Engineer: The target is a bacterial nuclease of the HNH/ENDO VII superfamily with conserved WHH, possibly just one domain: MRIYGYVFNSNSLVDIFGLMADFPTNVDFTGSPDLFPVTGNQKNIVEIVMTGDRDADFTRAYKEAGISKSEMKGKGYTWHHVHDFDSTTGKTTMQLVTTSPHEAKGSASQFAEHLKVEYDTFEAKMKAYEQGWRKEPKKIKCK

The starting binder is a nanobody, numbered sequentially along its chain: QVQLQESGGGLVQPGGSLRLSCAASGTTVSKTYLGWYRQAPGKERELVASISPRGSTKYAESVEGRFTISRDNVKNTLYLQMNSLKPEDTAMYYCRDFFSNSWGQGTQVTVSS

The predicted pose of the binder on its target:
Amino acid sequence: MRIYGYVFNSNSLVDIFGLMADFPTNVDFTGSPDLFPVTGNQKNIVEIVMTGDRDADFTRAYKEAGISKSEMKGKGYTWHHVHDFDSTTGKTTMQLVTTSPHEAKGSASQFAEHLKVEYDTFEAKMKAYEQGWRKEPKKIKCK
Amino acid sequence: QVQLQESGGGLVQPGGSLRLSCAASGTTVSKTYLGWYRQAPGKERELVASISPRGSTKYAESVEGRFTISRDNVKNTLYLQMNSLKPEDTAMYYCRDFFSNSWGQGTQVTVSS
């Protein structure tokens, strides 16, 4: 049985009576005018293997999309991690959308809950490496 | 090369049902991001339903509860089961593979009393 209001975000308990304790999950921009208007062979919905690090995830998404990351700076778009993380393969869907106040939990939160780490940390990157989803991360040396 | 071919359209009375099929080649329906769009005369093409590689679905409000998107991995085919059809569902229906940005040729659905 599936309880309404029980979102697939395990980072927080969701009040099943409709009181929001956290941002909505399952936000999916497919068909939305908020998607970046692609041309030629570009894509605005792609699949990546997650890295534990949003910047690295965005780099992979831009590569899959055939879109230059540097040319997108300042254009008001970002990649949305769809709430479809596959813990076996590390895969998730990414959607390139306007930088919207739509704050939604997605696959980064699913990753964090599943691997018991905080996304965008060295520990998250090490967990991704242990799963075979990325090369071994290196700590940034202080100097 | 991804190729998509729709079938199953036709003429049906209001309240009736149809199942649309989209046969895929050059891609695997369980490993790609798929959807159904429709375009009525004089209107813009709109998303009807989508299904992610991991099985997450999305429906337009106008069809939720009446239409069901699904896929058959053995036949490599995407489906749209359309129940309780209404005249406003009359349109050309297209399937799309978002990861390759490929479209089918379309199949006509006409709901007429």

Where does it sit?

Analyst: The structures and binding effects here are all computed, not observed. The nanobody covers target strand residues I45 to E47 and K91 to T93, plus loops around T30 and D84. Its R54, in CDR2, forms salt bridges with target E47 and D84. Its Y33, in CDR1, and F98 and F99, in CDR3, gather around target I45. Each step is compared with the reference, the best design so far.

Engineer: What's the predicted binding outcome of S52T/S56K?

Analyst: A large improvement, so this becomes the reference. Both CDR2 serines only grazed target D84. T52 now hydrogen-bonds to it, while the longer K56 lies along target H83 and D84 and hydrogen-bonds to H83 and the T25 backbone. A lysine plausibly suits this acidic neighborhood, but the mutations share the credit.

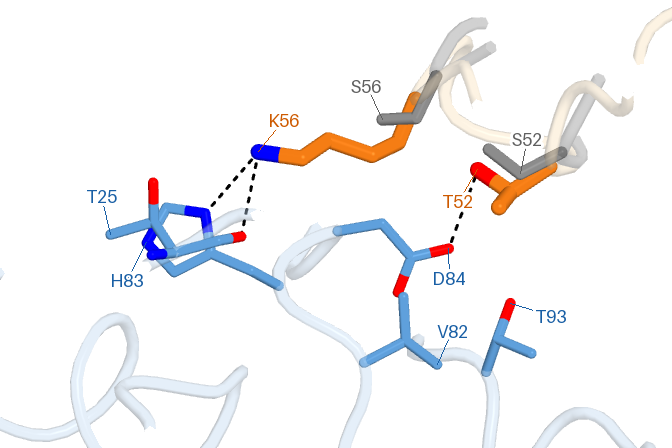
S52T and S56K near target T25, H83 and D84, with old side chains gray, new ones orange and target residues blue. Dashes in these pictures mark polar contacts in a single prediction; only those that persist from model to model count as bonds in the text.

Engineer: Does S50L/R54E/K56H gain or lose predicted affinity?

Analyst: It loses heavily, and the model cannot place it reliably. In CDR2, S50 rested against target T30, R54 paired with target E47 and D84, and K56 bonded to target H83. A glutamate facing those acids would probably be repelled.

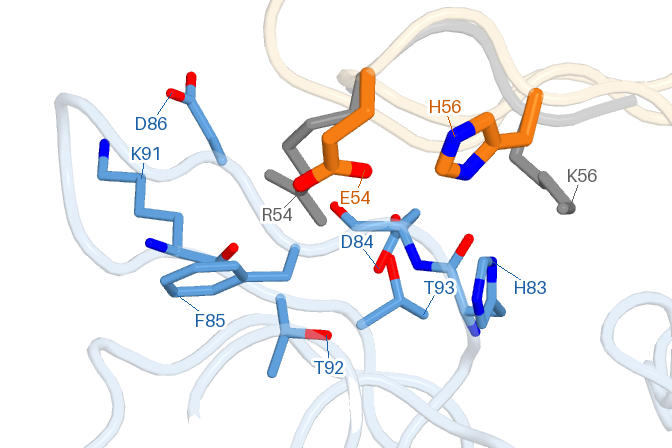
R54E and K56H, overlaid on the earlier pose, near target H83, D84 and D86.

Engineer: If Y33R/F98Y/F99Y were the only difference from the reference, would predicted binding stay the same?

Analyst: No, it would fall sharply, with no dependable binding mode. All three original rings touch target I45. Adding a charge and hydroxyls around that hydrophobic side chain may be costly.

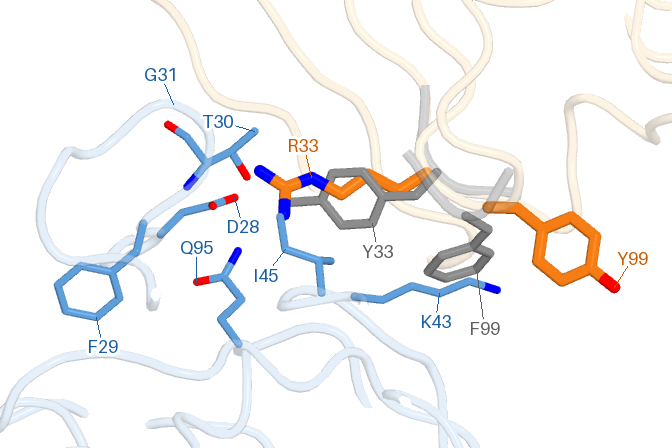
Y33R and F99Y, overlaid on the earlier pose, near target T30, K43 and I45.

Engineer: What does the model make of R54D/K56T/F99Y?

Analyst: A large reduction in predicted binding, with the placement uncertain. Aspartate would put negative charge by target E47 and D84, and threonine probably lacks the reach of K56. The effect of the added hydroxyl at binder position 99 can't be separated out.

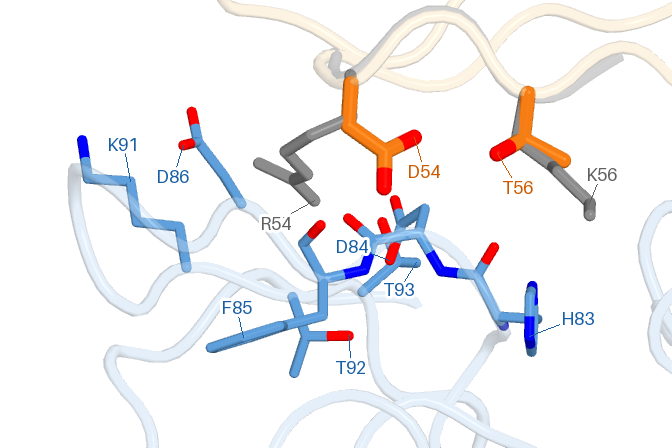
R54D and K56T, overlaid on the earlier pose, near target H83, D84 and K91.

Engineer: Does Y33F/S100T/N101L gain or lose affinity?

Analyst: It gains in the prediction and becomes the reference. F33 gives up the tyrosine's hydrogen bonds to target T30 and Q95 but sits against T30, I45 and T93, suggesting the ring matters more than the hydroxyl. In CDR3, position 100 has no lasting contact before or after, and L101 just brushes target Q42. No single mutation can be credited.

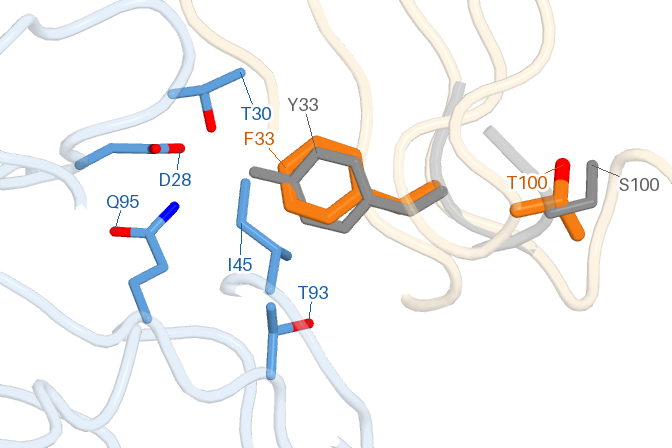
Y33F and S100T, with target T30, I45, T93 and Q95.

Engineer: With K56I/F98E/L101N, would binding stay the same?

Analyst: Yes, the prediction is about level, so the reference stands. I56 trades the hydrogen bond to target H83 for contact with D84, E98 keeps target T30 but loses I45, and N101 stays peripheral. Binder Y37 newly meets target G31, while F99 loses its backbone hydrogen bond to target K43. Gains and losses may cancel.

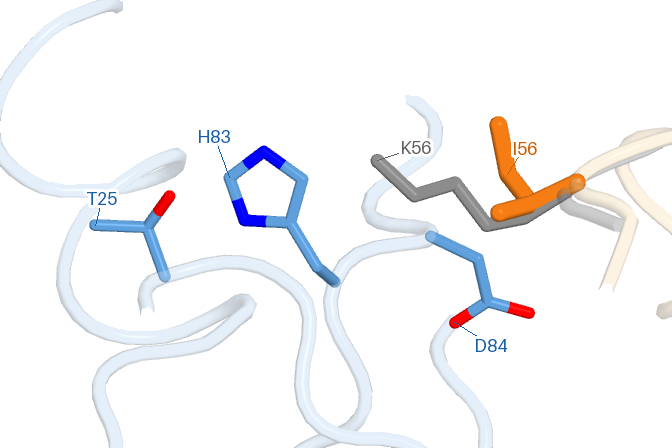
K56I beside target T25, H83 and D84.

Engineer: What's the predicted outcome of R54S/F98H/F99Q?

Analyst: A large reduction, and no trustworthy complex. Serine cannot replace the arginine's salt bridges, and both CDR3 rings by target I45 give way to more polar groups, so two parts of the interface probably weaken together.

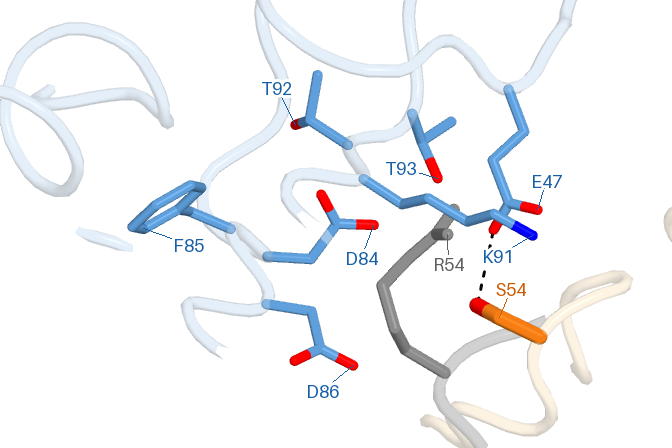
R54S near target E47, D84, D86 and K91.

Engineer: Is K58R/L101S expected to gain or lose affinity?

Analyst: It loses a great deal. Yet R58, in CDR2, keeps the lysine's hydrogen bonds to the backbone of target D28 and T30, and S101 gives up only a faint touch on target Q42. The contacts don't explain this drop.

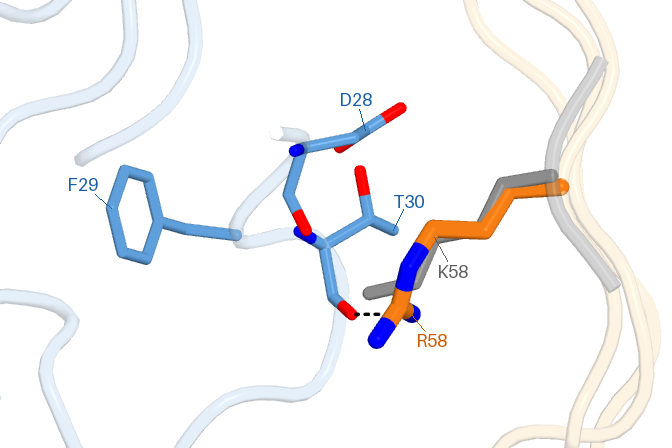
K58R beside target D28, F29 and T30.

Engineer: Would F33K/F99I leave predicted binding unchanged?

Analyst: No, it would drop steeply, with no reliable fit. Lysine would bring a charge where F33 meets target I45 and T93. Isoleucine stays hydrophobic but may not cover target I45 to E47 as the flat F99 ring does.

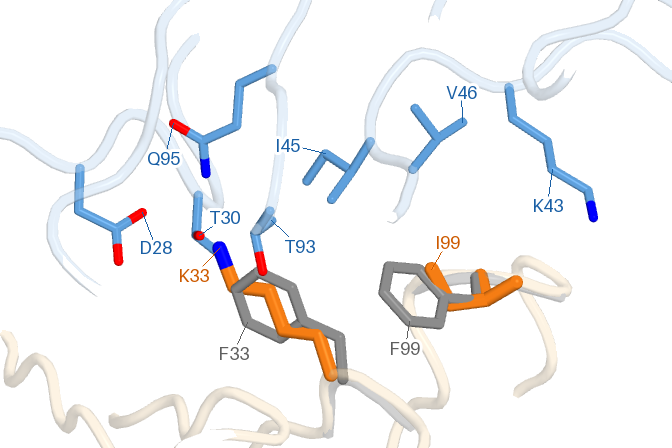
F33K and F99I, overlaid on the earlier pose, near target T30, I45, V46 and T93.

Engineer: What's the computed outcome of R54K/F99N?

Analyst: A large reduction, and the docking is uncertain. Lysine keeps the charge but lacks arginine's broad hydrogen-bonding head, which may be needed to span target E47, D84 and T93. Losing the F99 ring could equally be responsible.

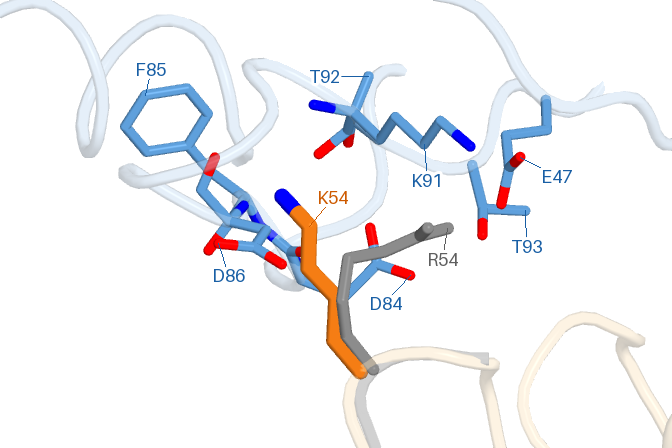
R54K, overlaid on the earlier pose, near target E47, D84 and T93.

Engineer: Does T52I/R54N/F99L gain or lose predicted affinity?

Analyst: It loses badly, with no settled position on the target. Isoleucine lacks the hydroxyl T52 offers target D84, asparagine cannot form salt bridges, and leucine removes the ring along target I45 to E47. Any of these could contribute.

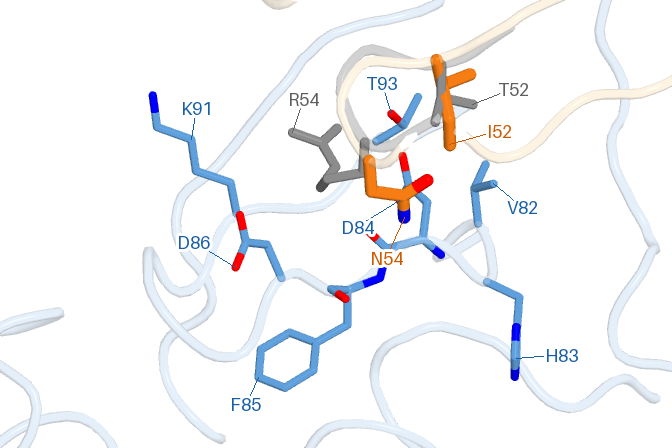
T52I and R54N, overlaid on the earlier pose, near target H83, D84 and T93.

Engineer: If T57I/F98E were the only difference, would binding stay the same?

Analyst: No, it is predicted to increase, making this the reference. Position 57, in CDR2, has no persistent target contact either way. E98 again keeps target T30 and loses I45, and framework Y37 again meets target G31. A ring at 98 appears dispensable, though these contacts don't clearly account for the gain.

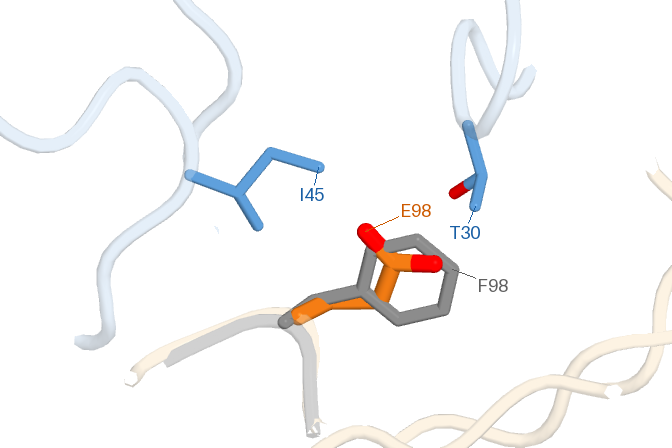
F98E beside target T30 and I45.

Engineer: What's the predicted outcome of S50Y/P53I?

Analyst: A large reduction, without a credible placement. S50 lightly touches target D28 and T30, and P53 skims target E47, D84 and T93. Tyrosine may be too bulky, and removing the proline may reshape the loop presenting R54.

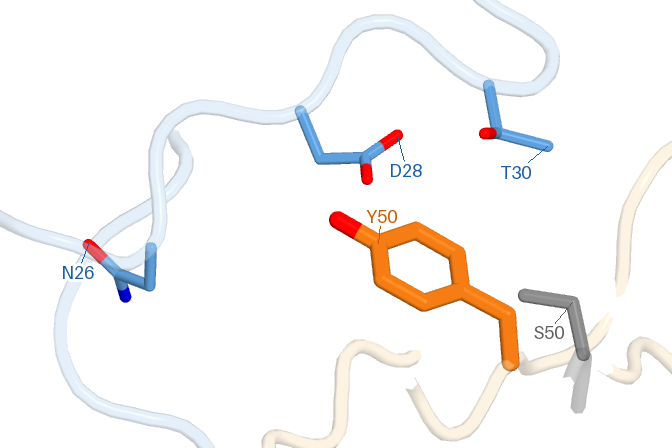
S50Y near target N26, D28 and T30.

Engineer: Does S50K/F99A/L101A gain or lose affinity?

Analyst: It loses much of its predicted affinity, and the binder shifts. K50 gains a salt bridge to target D28 and a hydrogen bond to T30, but binder F33 and L47 lose T30, and Y37 loses target G31. A99 keeps target I45 and meets K43 and N44, giving up V46 and E47, while A101 remains marginal. New bonds apparently don't make up for the disturbed packing.

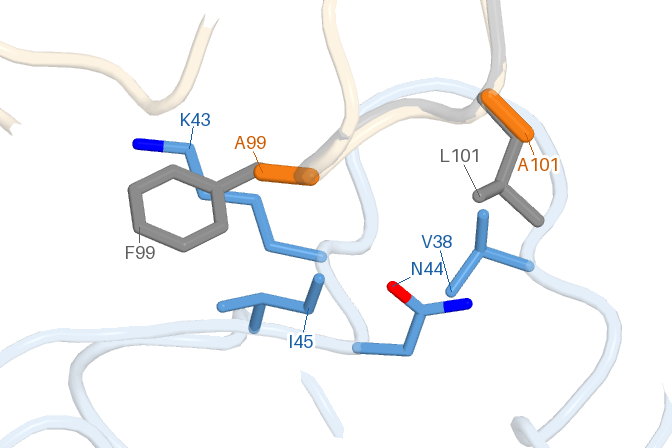
F99A and L101A, with the old binder overlaid on the new pose, near target V38, K43, N44 and I45.

Engineer: Would predicted binding hold steady with R54T/E98N?

Analyst: No, it would decrease greatly. T54 keeps a hydrogen bond to the target's D84 backbone and contact with D86, but the salt bridges vanish, a likely cost. N98 only grazes target T30 and I45, and binder Y37 leaves target G31.

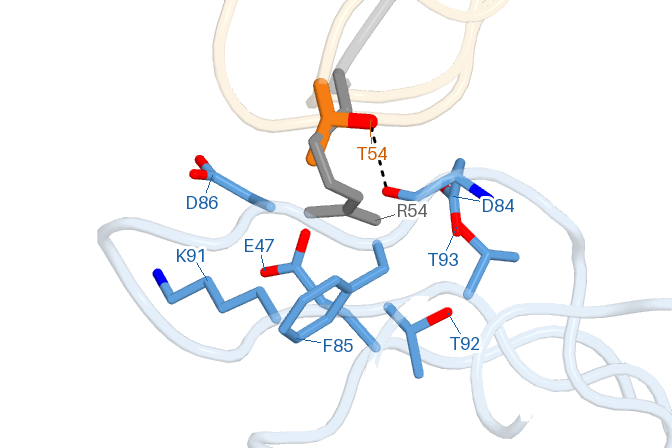
R54T near target E47, D84 and D86.

Engineer: What's the predicted outcome of R54G/L101R?

Analyst: A clear reduction, though milder than with the other changes involving R54. G54 has no stable target contact. R101, unlike the barely engaged leucine, rests on target V38 and hydrogen-bonds to the G40 and Q42 backbone, and binder E98 picks up target I45. These may partly compensate.

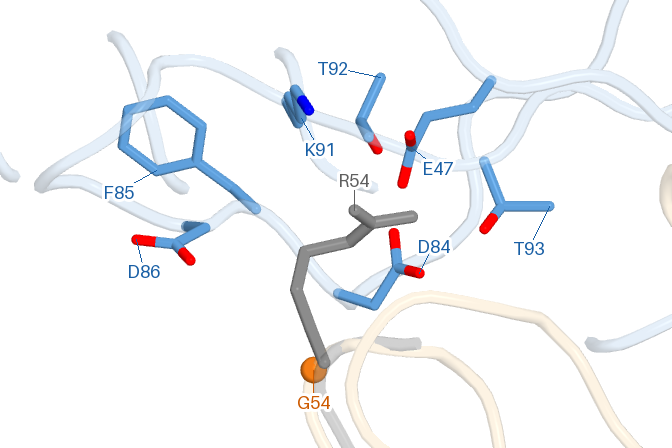
R54G near target E47, D84, K91 and T93.

Engineer: Which design comes out best overall?

Analyst: The one carrying Y33F/S52T/S56K/T57I/F98E/S100T/N101L, predicted to bind far better than the start, with a confidently modelled interface: QVQLQESGGGLVQPGGSLRLSCAASGTTVSKTFLGWYRQAPGKERELVASITPRGKIKYAESVEGRFTISRDNVKNTLYLQMNSLKPEDTAMYYCRDEFTLSWGQGTQVTVSS

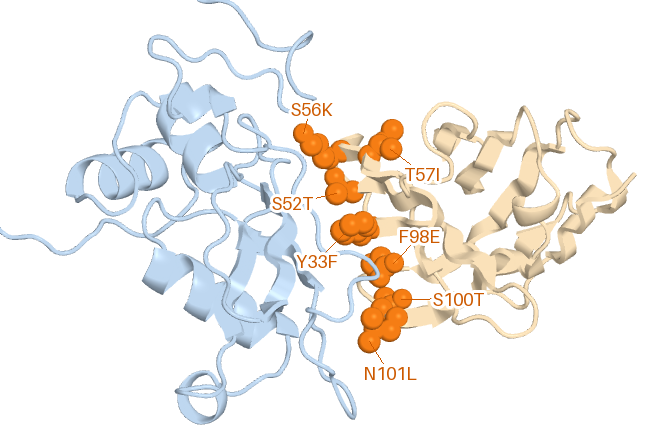
The final complex, with the target pale blue, the binder pale orange and side chains that differ from the start as orange spheres.

Engineer: What does this target want from a binder?

Analyst: The predictions favor two anchors. One is arginine at binder position 54, between target E47 and D84, supported by a hydroxyl at 52 and a lysine at 56, although 56 seems more forgiving. The other is phenylalanine at 33 and 99, around target I45. Every variant replacing R54 or F99 does worse, though always alongside other mutations.

Near target D28 and T30, the predictions favor keeping serine at binder position 50 and lysine at 58, and they accept glutamate at 98. They argue against acidic or short side chains at 54, positive charge at 33, bulk at 50 and loss of the ring at 99.